# Nanobody design against a DUF3872 domain-containing protein from Rikenellaceae

Target sequence: MCAGLLAAACSDGIEVRQEYSFKISTWPLPAEVAPGEEVEIRFTLEREGDYAGAEYGFSWVQTDGKGTLRDSRGMYYTDREEYELRVVPDLDVSDPLAWRFTLWYRPTGSDDPSLRFIVTDNFGQQQEAECSFRLVESDDTV

Starting nanobody, numbered sequentially along the chain: EVQLVESGGGVVQPGGSLRLSCVASRITSRKTMMAWYRQTPGNQRDWLATITSSGRLFYADSVKGRFTVSRDNAKNTVYLQMNSLRPEDTALYYCRDVLFDYWGQGTLVTVSS

This is the structural model for those sequences.
């Protein structure tokens, strides 16, 4: 069975048996965002198989900057807390090998944000996507 | 940072039962996905069971029907109830916080007559 986690990223050479591999990624994102304006972040969870017994947890970590993350119904997700992925209201499972959902990030501080998005499964696998933005005032061209 | 401490291991006869405990060293308001593993010398750690942040339960085929995972949030403790133990269940048992990849030091279970 193919490992879904990078072996070098696992705890100090300990190898965990994997049942189904997956990968989380974001769609192309702008490099620069205006302070206080929302960034739409679209995700794809690529699954190597349609295993009906898989359940996913979602969390995010702000490694730099300050901001908020919400879903399409206005629920806010607390930094470093884990949520069942199934609670995301727009989770699209119509392609069983490529699940999609959208969250909105709003920078609220002055430092350039850096984010990690982490997906776990019930077999103990963990994958992540990272992004960062440069905060640029929208009026710079005046 | 969270420290995890397993306990409840010991020597038991085939067909017996043990209950393992995994206590987090710090109180936290969040529930994360917690999992149990076991390891024999010279082998990788095998996944056994998971309790999700919402309390859903998952088991490896090798222990399904014999082992039960549960959580007591008031005590920051996750349990593994092991029934109908067999000699091949002899191993060092670990708990893990999957989100942050924290592991305990393990508790030894020996099943022998």
């Amino acid at each position: 069975m193919c490992a879904g986690l990078l072996a070098a990223a696992c705890s100090d050479g300990i190898e965990v048996r994997q049942e189904y591999s997956f990968k989380i990624s974001t769609w192309p994102l702008p490099a620069e965002v205006a302070p206080g304006e929302e960034v739409e972040i679209r995700f794809t969870l690529e699954r190597e198989g349609d295993y009906a017994g898989a359940e996913y947890g979602f969390s995010w970590v702000q490694t730099d900057g300050k901001g908020t993350l919400r879903d399409s119904r206005g629920m806010y997700y607390t930094d470093r807390e884990e949520y069942e992925l199934r609670v995301v209201p727009d989770l699209d499972v119509s392609d069983p090998l490529a699940w999609r959902f959208t969250l909105w990030y709003r920078p609220t501080g002055s430092d350039d944000p850096s984010l990690r998005f982490i997906v776990t499964d019930n077999f103990g696998q963990q994958q992540e996507a990272e992004c960062s933005f440069r905060l640029v005032e929208s009026d710079d061209t005046v | 940072e969270v420290q995890l401490v397993e306990s409840g291991g010991g020597v038991v006869q085939p067909g017996g039962s043990l209950r393992l405990s995994c206590v987090a060293s710090r109180i936290t308001s969040r529930k994360t996905m917690m999992a149990w593993y076991r390891q024999t010398p010279g082998n990788q750690r095998d996944w056994l069971a998971t309790i999700t942040s919402s309390g859903r339960l998952f088991y490896a085929d090798s222990v399904k029907g014999r082992f039960t995972v549960s959580r007591d949030n008031a005590k920051n403790t996750v349990y593994l109830q092991m029934n109908s133990l067999r000699p091949e269940d002899t191993a060092l048992y670990y708990c893990r916080d999957v989100l942050f990849d924290y592991w305990g030091q393990g508790t030894l279970v020996t099943v022998s007559s």

All structures and binding effects here are computational predictions, with no experimental measurement behind them.

## CDR3 and CDR2 along the target's strands

Q: Binder Asp101, in CDR3, has no stable contact with the target. What does p.Asp101Glu do?

A: The predicted effect is neutral, and the starting design remains the reference. The longer Glu101 reaches target Gln126, and binder Tyr37 hydrogen-bonds to the target's Phe123 backbone, but neither brings a clear benefit.

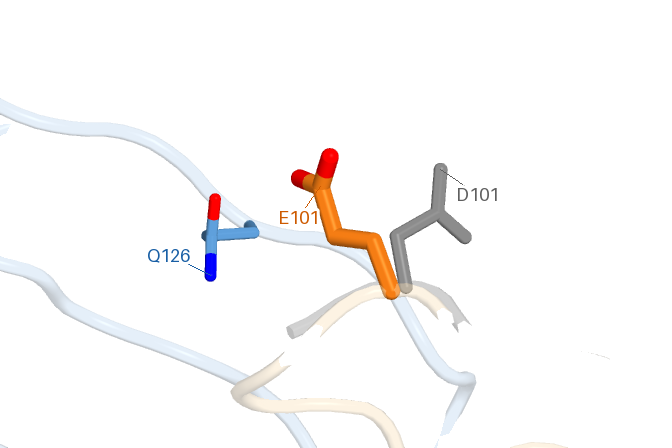
p.Asp101Glu beside target Gln126, with the old side chain gray, the new one orange and target residues blue. These views use one predicted model apiece and draw its polar contacts as dashes; the discussion ignores those that don't recur across predictions.

Q: In CDR2, Phe58 rests against target Glu55 and Asn122; in CDR3, Val98 lies on target Thr120 and Gly124 and hydrogen-bonds through its backbone to Gln126. How does p.Phe58His + p.Val98Ile fare?

A: The modelled interface improves, making this the reference. The pose shifts, and His58 hydrogen-bonds to target Glu55, Asn122 and the Gly53 backbone. Ile98 keeps the packing but loses the Gln126 bond. A polar ring plausibly suits these polar neighbors, though neither substitution is tested alone.

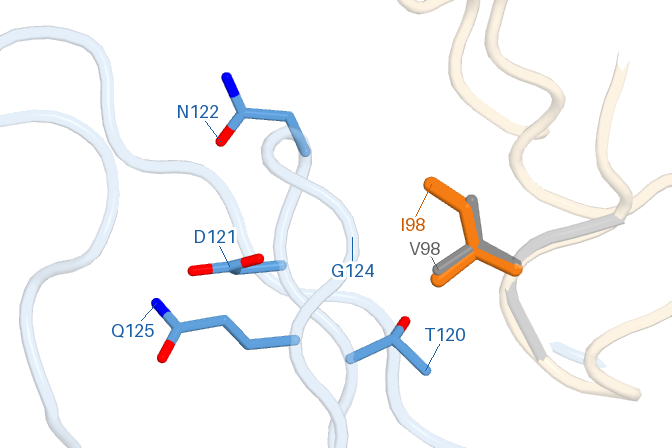
p.Val98Ile near target Thr120 and Gly124.

Q: Binder Arg56 forms a salt bridge with target Glu55 but sits near the like-charged Arg86. Binder Leu99 covers target Ser59, Ile118 and Thr120, its backbone bonded to Gln126. What follows from p.Arg56His + p.Leu99Ser?

A: The pair is strongly disfavored by the calculation and is dropped. No reliable binding arrangement emerges. Serine probably cannot replace leucine's nonpolar bulk, although the lost salt bridge may also matter.

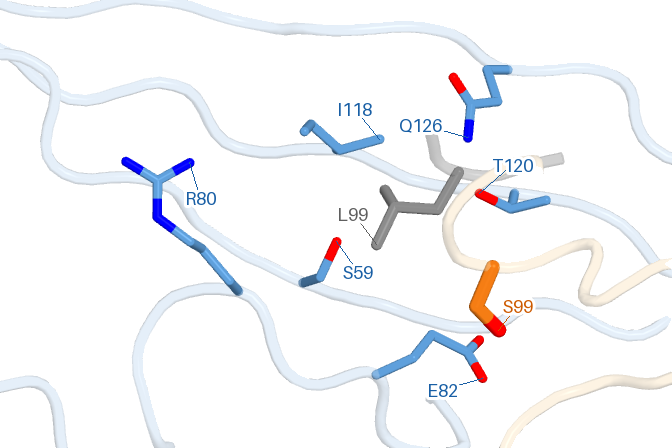
p.Leu99Ser near target Ser59, Ile118 and Thr120.

## CDR1 and CDR2 around target Glu82 and Asn122

Q: CDR1's Thr32 only grazes target Glu82, while CDR3's Arg96 hydrogen-bonds to the target's Gly124 backbone. What about p.Thr32Asn + p.Arg96His?

A: The predicted effect is strongly negative, so the reference stands. The complex cannot be modelled with confidence. Histidine may be too short to reach Gly124, but Asn32 could also disturb CDR1.

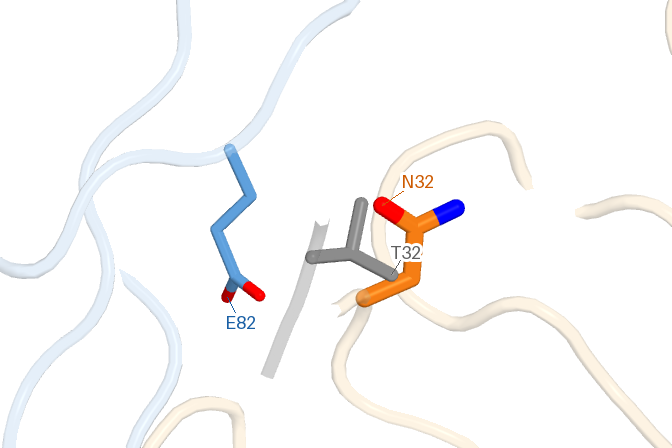
p.Thr32Asn beside target Glu82.

Q: Binder Met33 touches target Tyr56, Asp121 and Asn122, with a backbone bond to Glu82. Binder Thr50 sits against target Asn122 and hydrogen-bonds to its backbone. What happens with p.Met33Asn + p.Thr50Ser?

A: The modelled interface deteriorates sharply, and the pair is discarded. Its placement on the target is uncertain. Both side chains shrink, perhaps leaving Asn122 poorly supported.

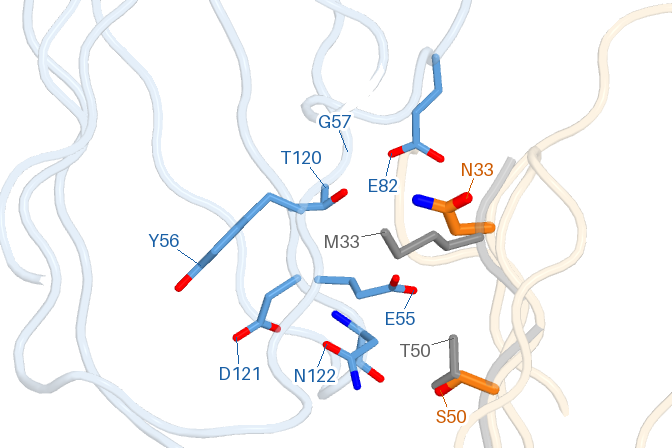
p.Met33Asn + p.Thr50Ser near target Tyr56, Asp121 and Asn122.

Q: Leu57, in CDR2, makes no lasting target contact. What does p.Leu57Thr do?

A: This variant is predicted to bind more tightly and becomes the reference. Thr57 makes no lasting contact either, while binder Met33 trades target Tyr56 for Thr120. The contacts do not explain the gain.

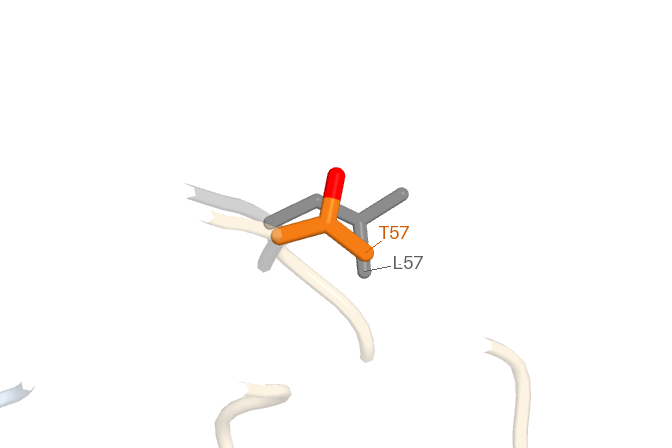
p.Leu57Thr, with no target residue close enough to draw.

Q: Binder Met33 now lies against target Thr120, Asp121 and Asn122, and binder Arg56 still pairs with target Glu55. How does p.Met33Arg + p.Arg56Ser compare?

A: It is predicted to bind more weakly and is not kept. Arg33 forms a salt bridge with target Glu84 and bonds to the Glu55 and Asp121 backbones, while Ser56 hardly reaches Glu55. Binder Ser54 loses its hydrogen bonds to Glu84, and framework Trp47 its bond to target Asn122. These losses may outweigh the gains.

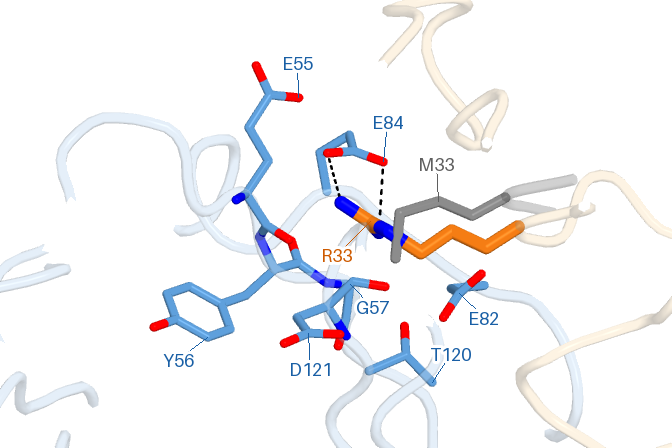
p.Met33Arg among target Glu55, Glu82, Glu84 and Asp121.

Q: Binder Thr50 and His58 both hydrogen-bond to target Asn122, and His58 also to Gly53 and Glu55. What comes of p.Thr50Tyr + p.His58Tyr?

A: The calculation strongly disfavors it, leaving the reference unchanged. No dependable pose is found. Two bulky rings probably crowd the space around Asn122.

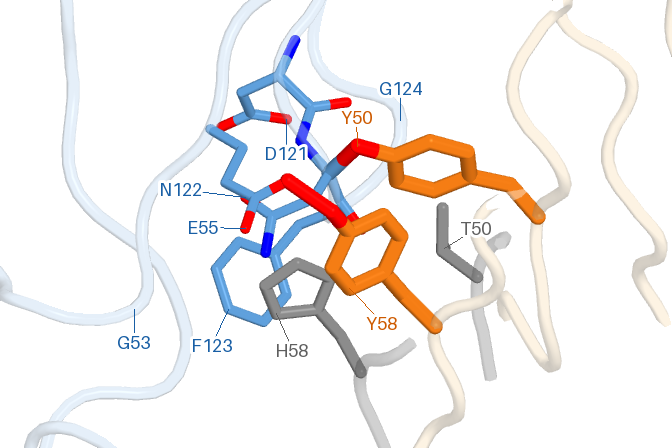
p.Thr50Tyr + p.His58Tyr near target Gly53, Glu55 and Asn122.

Q: With binder Met33 still on target Thr120, Asp121 and Asn122, what does p.Met33Arg do alone?

A: The predicted effect is strongly negative, and methionine stays. Arg33 forms salt bridges with target Glu82 and Glu84, yet hydrogen bonds disappear from binder Trp47 to Asn122, Ser54's backbone to Glu84, and His58 to Gly53. In this setting, accommodating arginine seems to unsettle its neighbors.

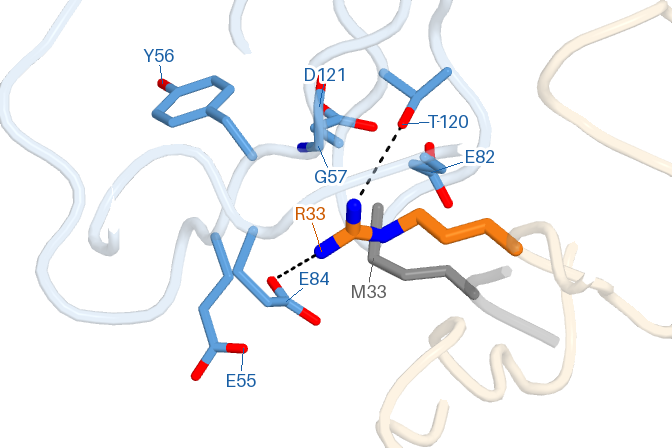
p.Met33Arg near target Glu82, Glu84 and Thr120.

## The target's acidic loop and neighboring strands

Q: In CDR2, Ser53 just brushes target Glu84, while Arg56 lies against target Glu55 and Arg86. What is the effect of p.Ser53Thr + p.Arg56Ser?

A: The pair is favored by the calculation and becomes the reference. Thr53 packs against target Glu82, Ser56 gives up the Glu55 salt bridge, and binder Arg30 gains one with target Glu81. Added packing and less repulsion from Arg86 could both contribute.

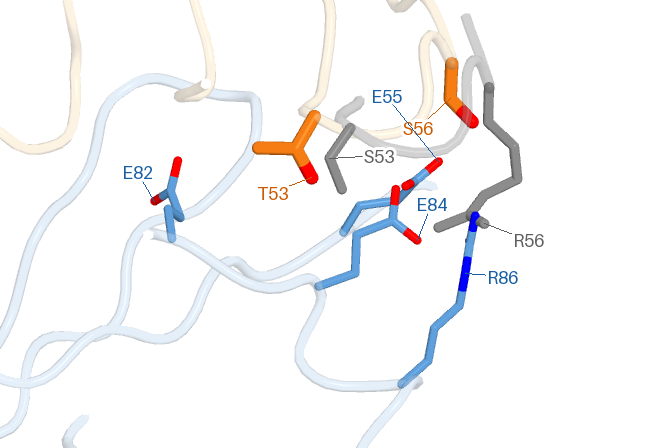
p.Ser53Thr + p.Arg56Ser near target Glu55, Glu82, Glu84 and Arg86.

Q: Binder Ser54 hydrogen-bonds to target Glu84, and binder Leu99 contacts target Ser59, Glu82, Ile118 and Thr120. How does p.Ser54Gly + p.Leu99Asn fare?

A: Much weaker binding is predicted, so the reference holds. The model finds no convincing complex. Glycine removes a bonding hydroxyl and asparagine puts a polar group against Ile118; either might be responsible.

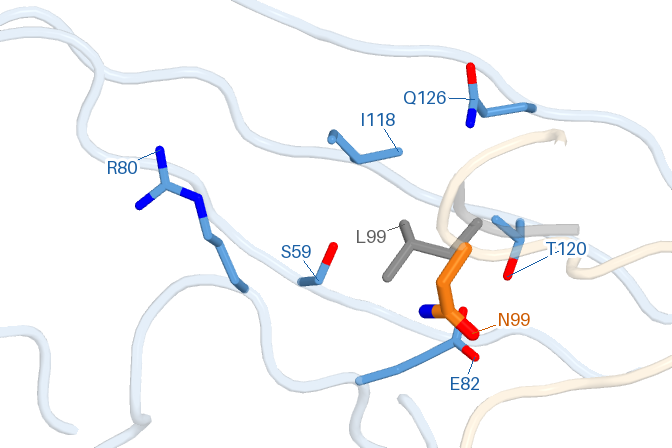
p.Leu99Asn near target Ser59, Ile118 and Thr120.

Q: Binder Ser54 bonds to target Glu84, while binder Ser56 scarcely meets Glu55. What does p.Ser54Asp + p.Ser56Ile bring?

A: The modelled interface deteriorates greatly, and neither substitution is kept. The pose is unreliable. Repulsion between Asp54 and target Glu84 is a likely cause, though bulky Ile56 may share the blame.

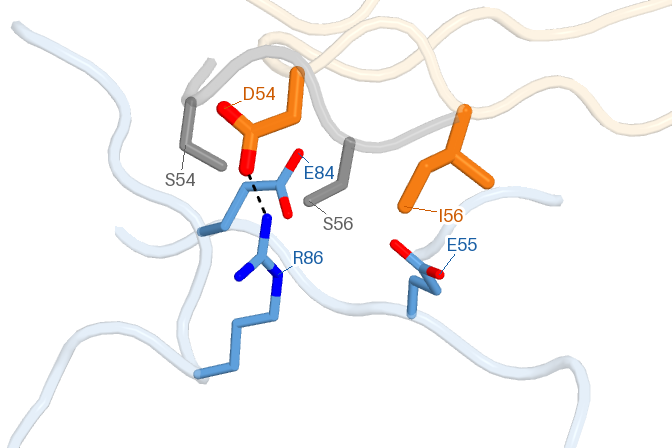
p.Ser54Asp + p.Ser56Ile near target Glu55, Glu84 and Arg86.

Q: In CDR1, Ser29 has no steady target contact; Met33 touches target Tyr56 and Asp121, its backbone bonded to Glu82. What happens with p.Ser29Val + p.Met33Arg?

A: The predicted effect is positive, and this becomes the reference. Val29 makes no steady contact. Arg33 forms salt bridges with target Glu82 and Glu84 and bonds to the Glu55 and Asp121 backbones. Binder Lys31 replaces Arg30 as the partner of target Glu81 and makes a backbone bond with Glu82. Since arginine was disfavored earlier, its value apparently depends on context: Val29, or the reference's Thr53 and Ser56 together, may help it fit.

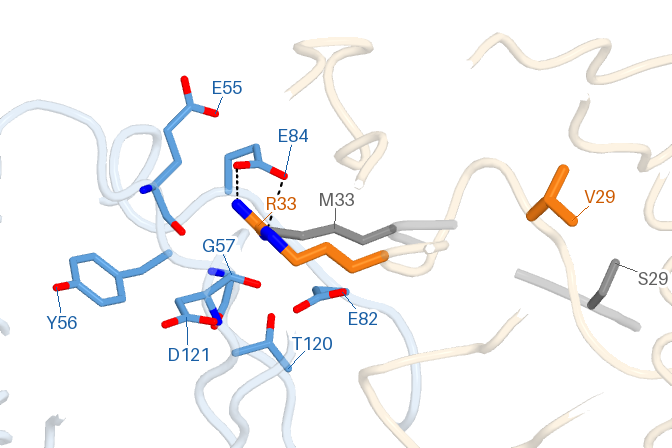
p.Ser29Val + p.Met33Arg with target Glu55, Glu82, Glu84 and Asp121.

Q: Binder Thr50 bonds to the target's Asn122 backbone, and binder Ile98 rests on target Thr120 and Gly124. What about p.Thr50Asp + p.Ile98Val?

A: This step is heavily disfavored by the calculation and is set aside. No trustworthy pose results. Valine was compatible with the starting interface, so suspicion falls more on Asp50, which brings negative charge to an acidic surface.

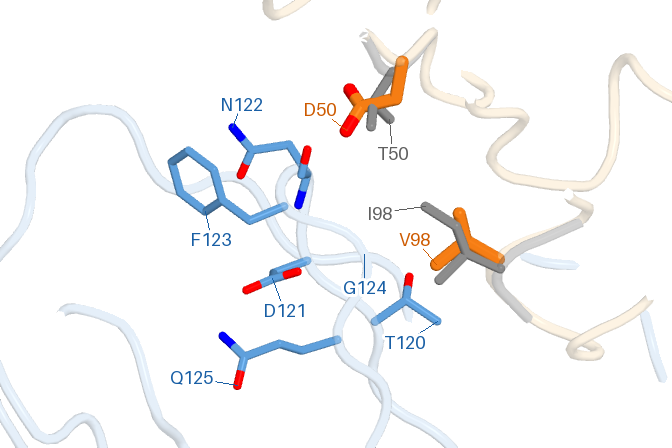
p.Thr50Asp + p.Ile98Val near target Thr120, Asn122 and Gly124.

Q: Binder Lys31 forms a salt bridge with target Glu81, and binder Leu99 covers target Ser59, Ile118 and Thr120. What does p.Lys31Asn + p.Leu99Ala do?

A: The variant is predicted to bind far more weakly, and the reference stays. Asn31 hydrogen-bonds to Glu81 without the charge pairing, Ala99 keeps only the backbone bond to target Gln126, and binder Arg33 loses its salt bridge to Glu82. Weaker electrostatics and lost packing probably combine.

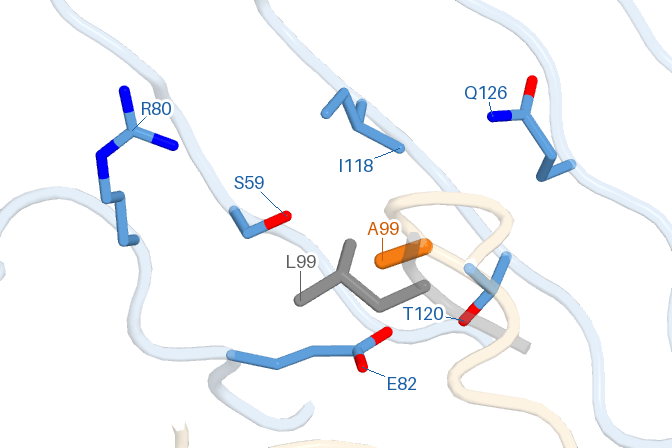
p.Leu99Ala near target Ser59, Ile118, Thr120 and Gln126.

## What this target wants

The best design carries p.Ser29Val + p.Met33Arg + p.Ser53Thr + p.Arg56Ser + p.Leu57Thr + p.Phe58His + p.Val98Ile. It is predicted to bind much more tightly than the start, with a confidently modelled interface.

Final sequence: EVQLVESGGGVVQPGGSLRLSCVASRITVRKTRMAWYRQTPGNQRDWLATITTSGSTHYADSVKGRFTVSRDNAKNTVYLQMNSLRPEDTALYYCRDILFDYWGQGTLVTVSS

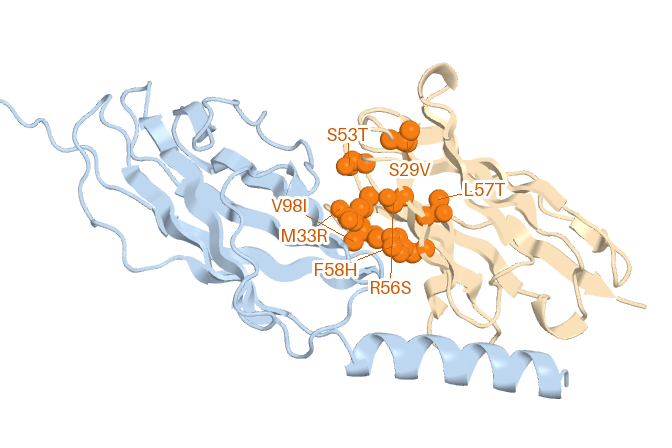
The final complex, with the target pale blue, the binder pale orange and side chains that differ from the start as orange spheres.

At the target's acidic loop, the predictions favor positive charge and small hydroxyl groups. Binder Lys31 pairs with Glu81, and Arg33 with Glu82 and Glu84, although Arg33 is favored only alongside Val29, Thr53 and Ser56. In the final model, binder Thr53 hydrogen-bonds to target Glu84, and Ser54 to Arg86.

Around target Asn122, they favor compact hydrogen-bonding side chains, binder Thr50 and His58, with Trp47 packed alongside and the long Arg96 reaching the target's Gly124 backbone. On the strands, they favor nonpolar bulk: binder Ile98 on Thr120, Leu99 on Ile118 and Phe100 on Val61.

They disfavor variants with a small or polar residue at binder position 99, aspartate at 50 or 54, or tyrosines at 50 and 58. Each of these came in a paired substitution, so individual blame remains an inference.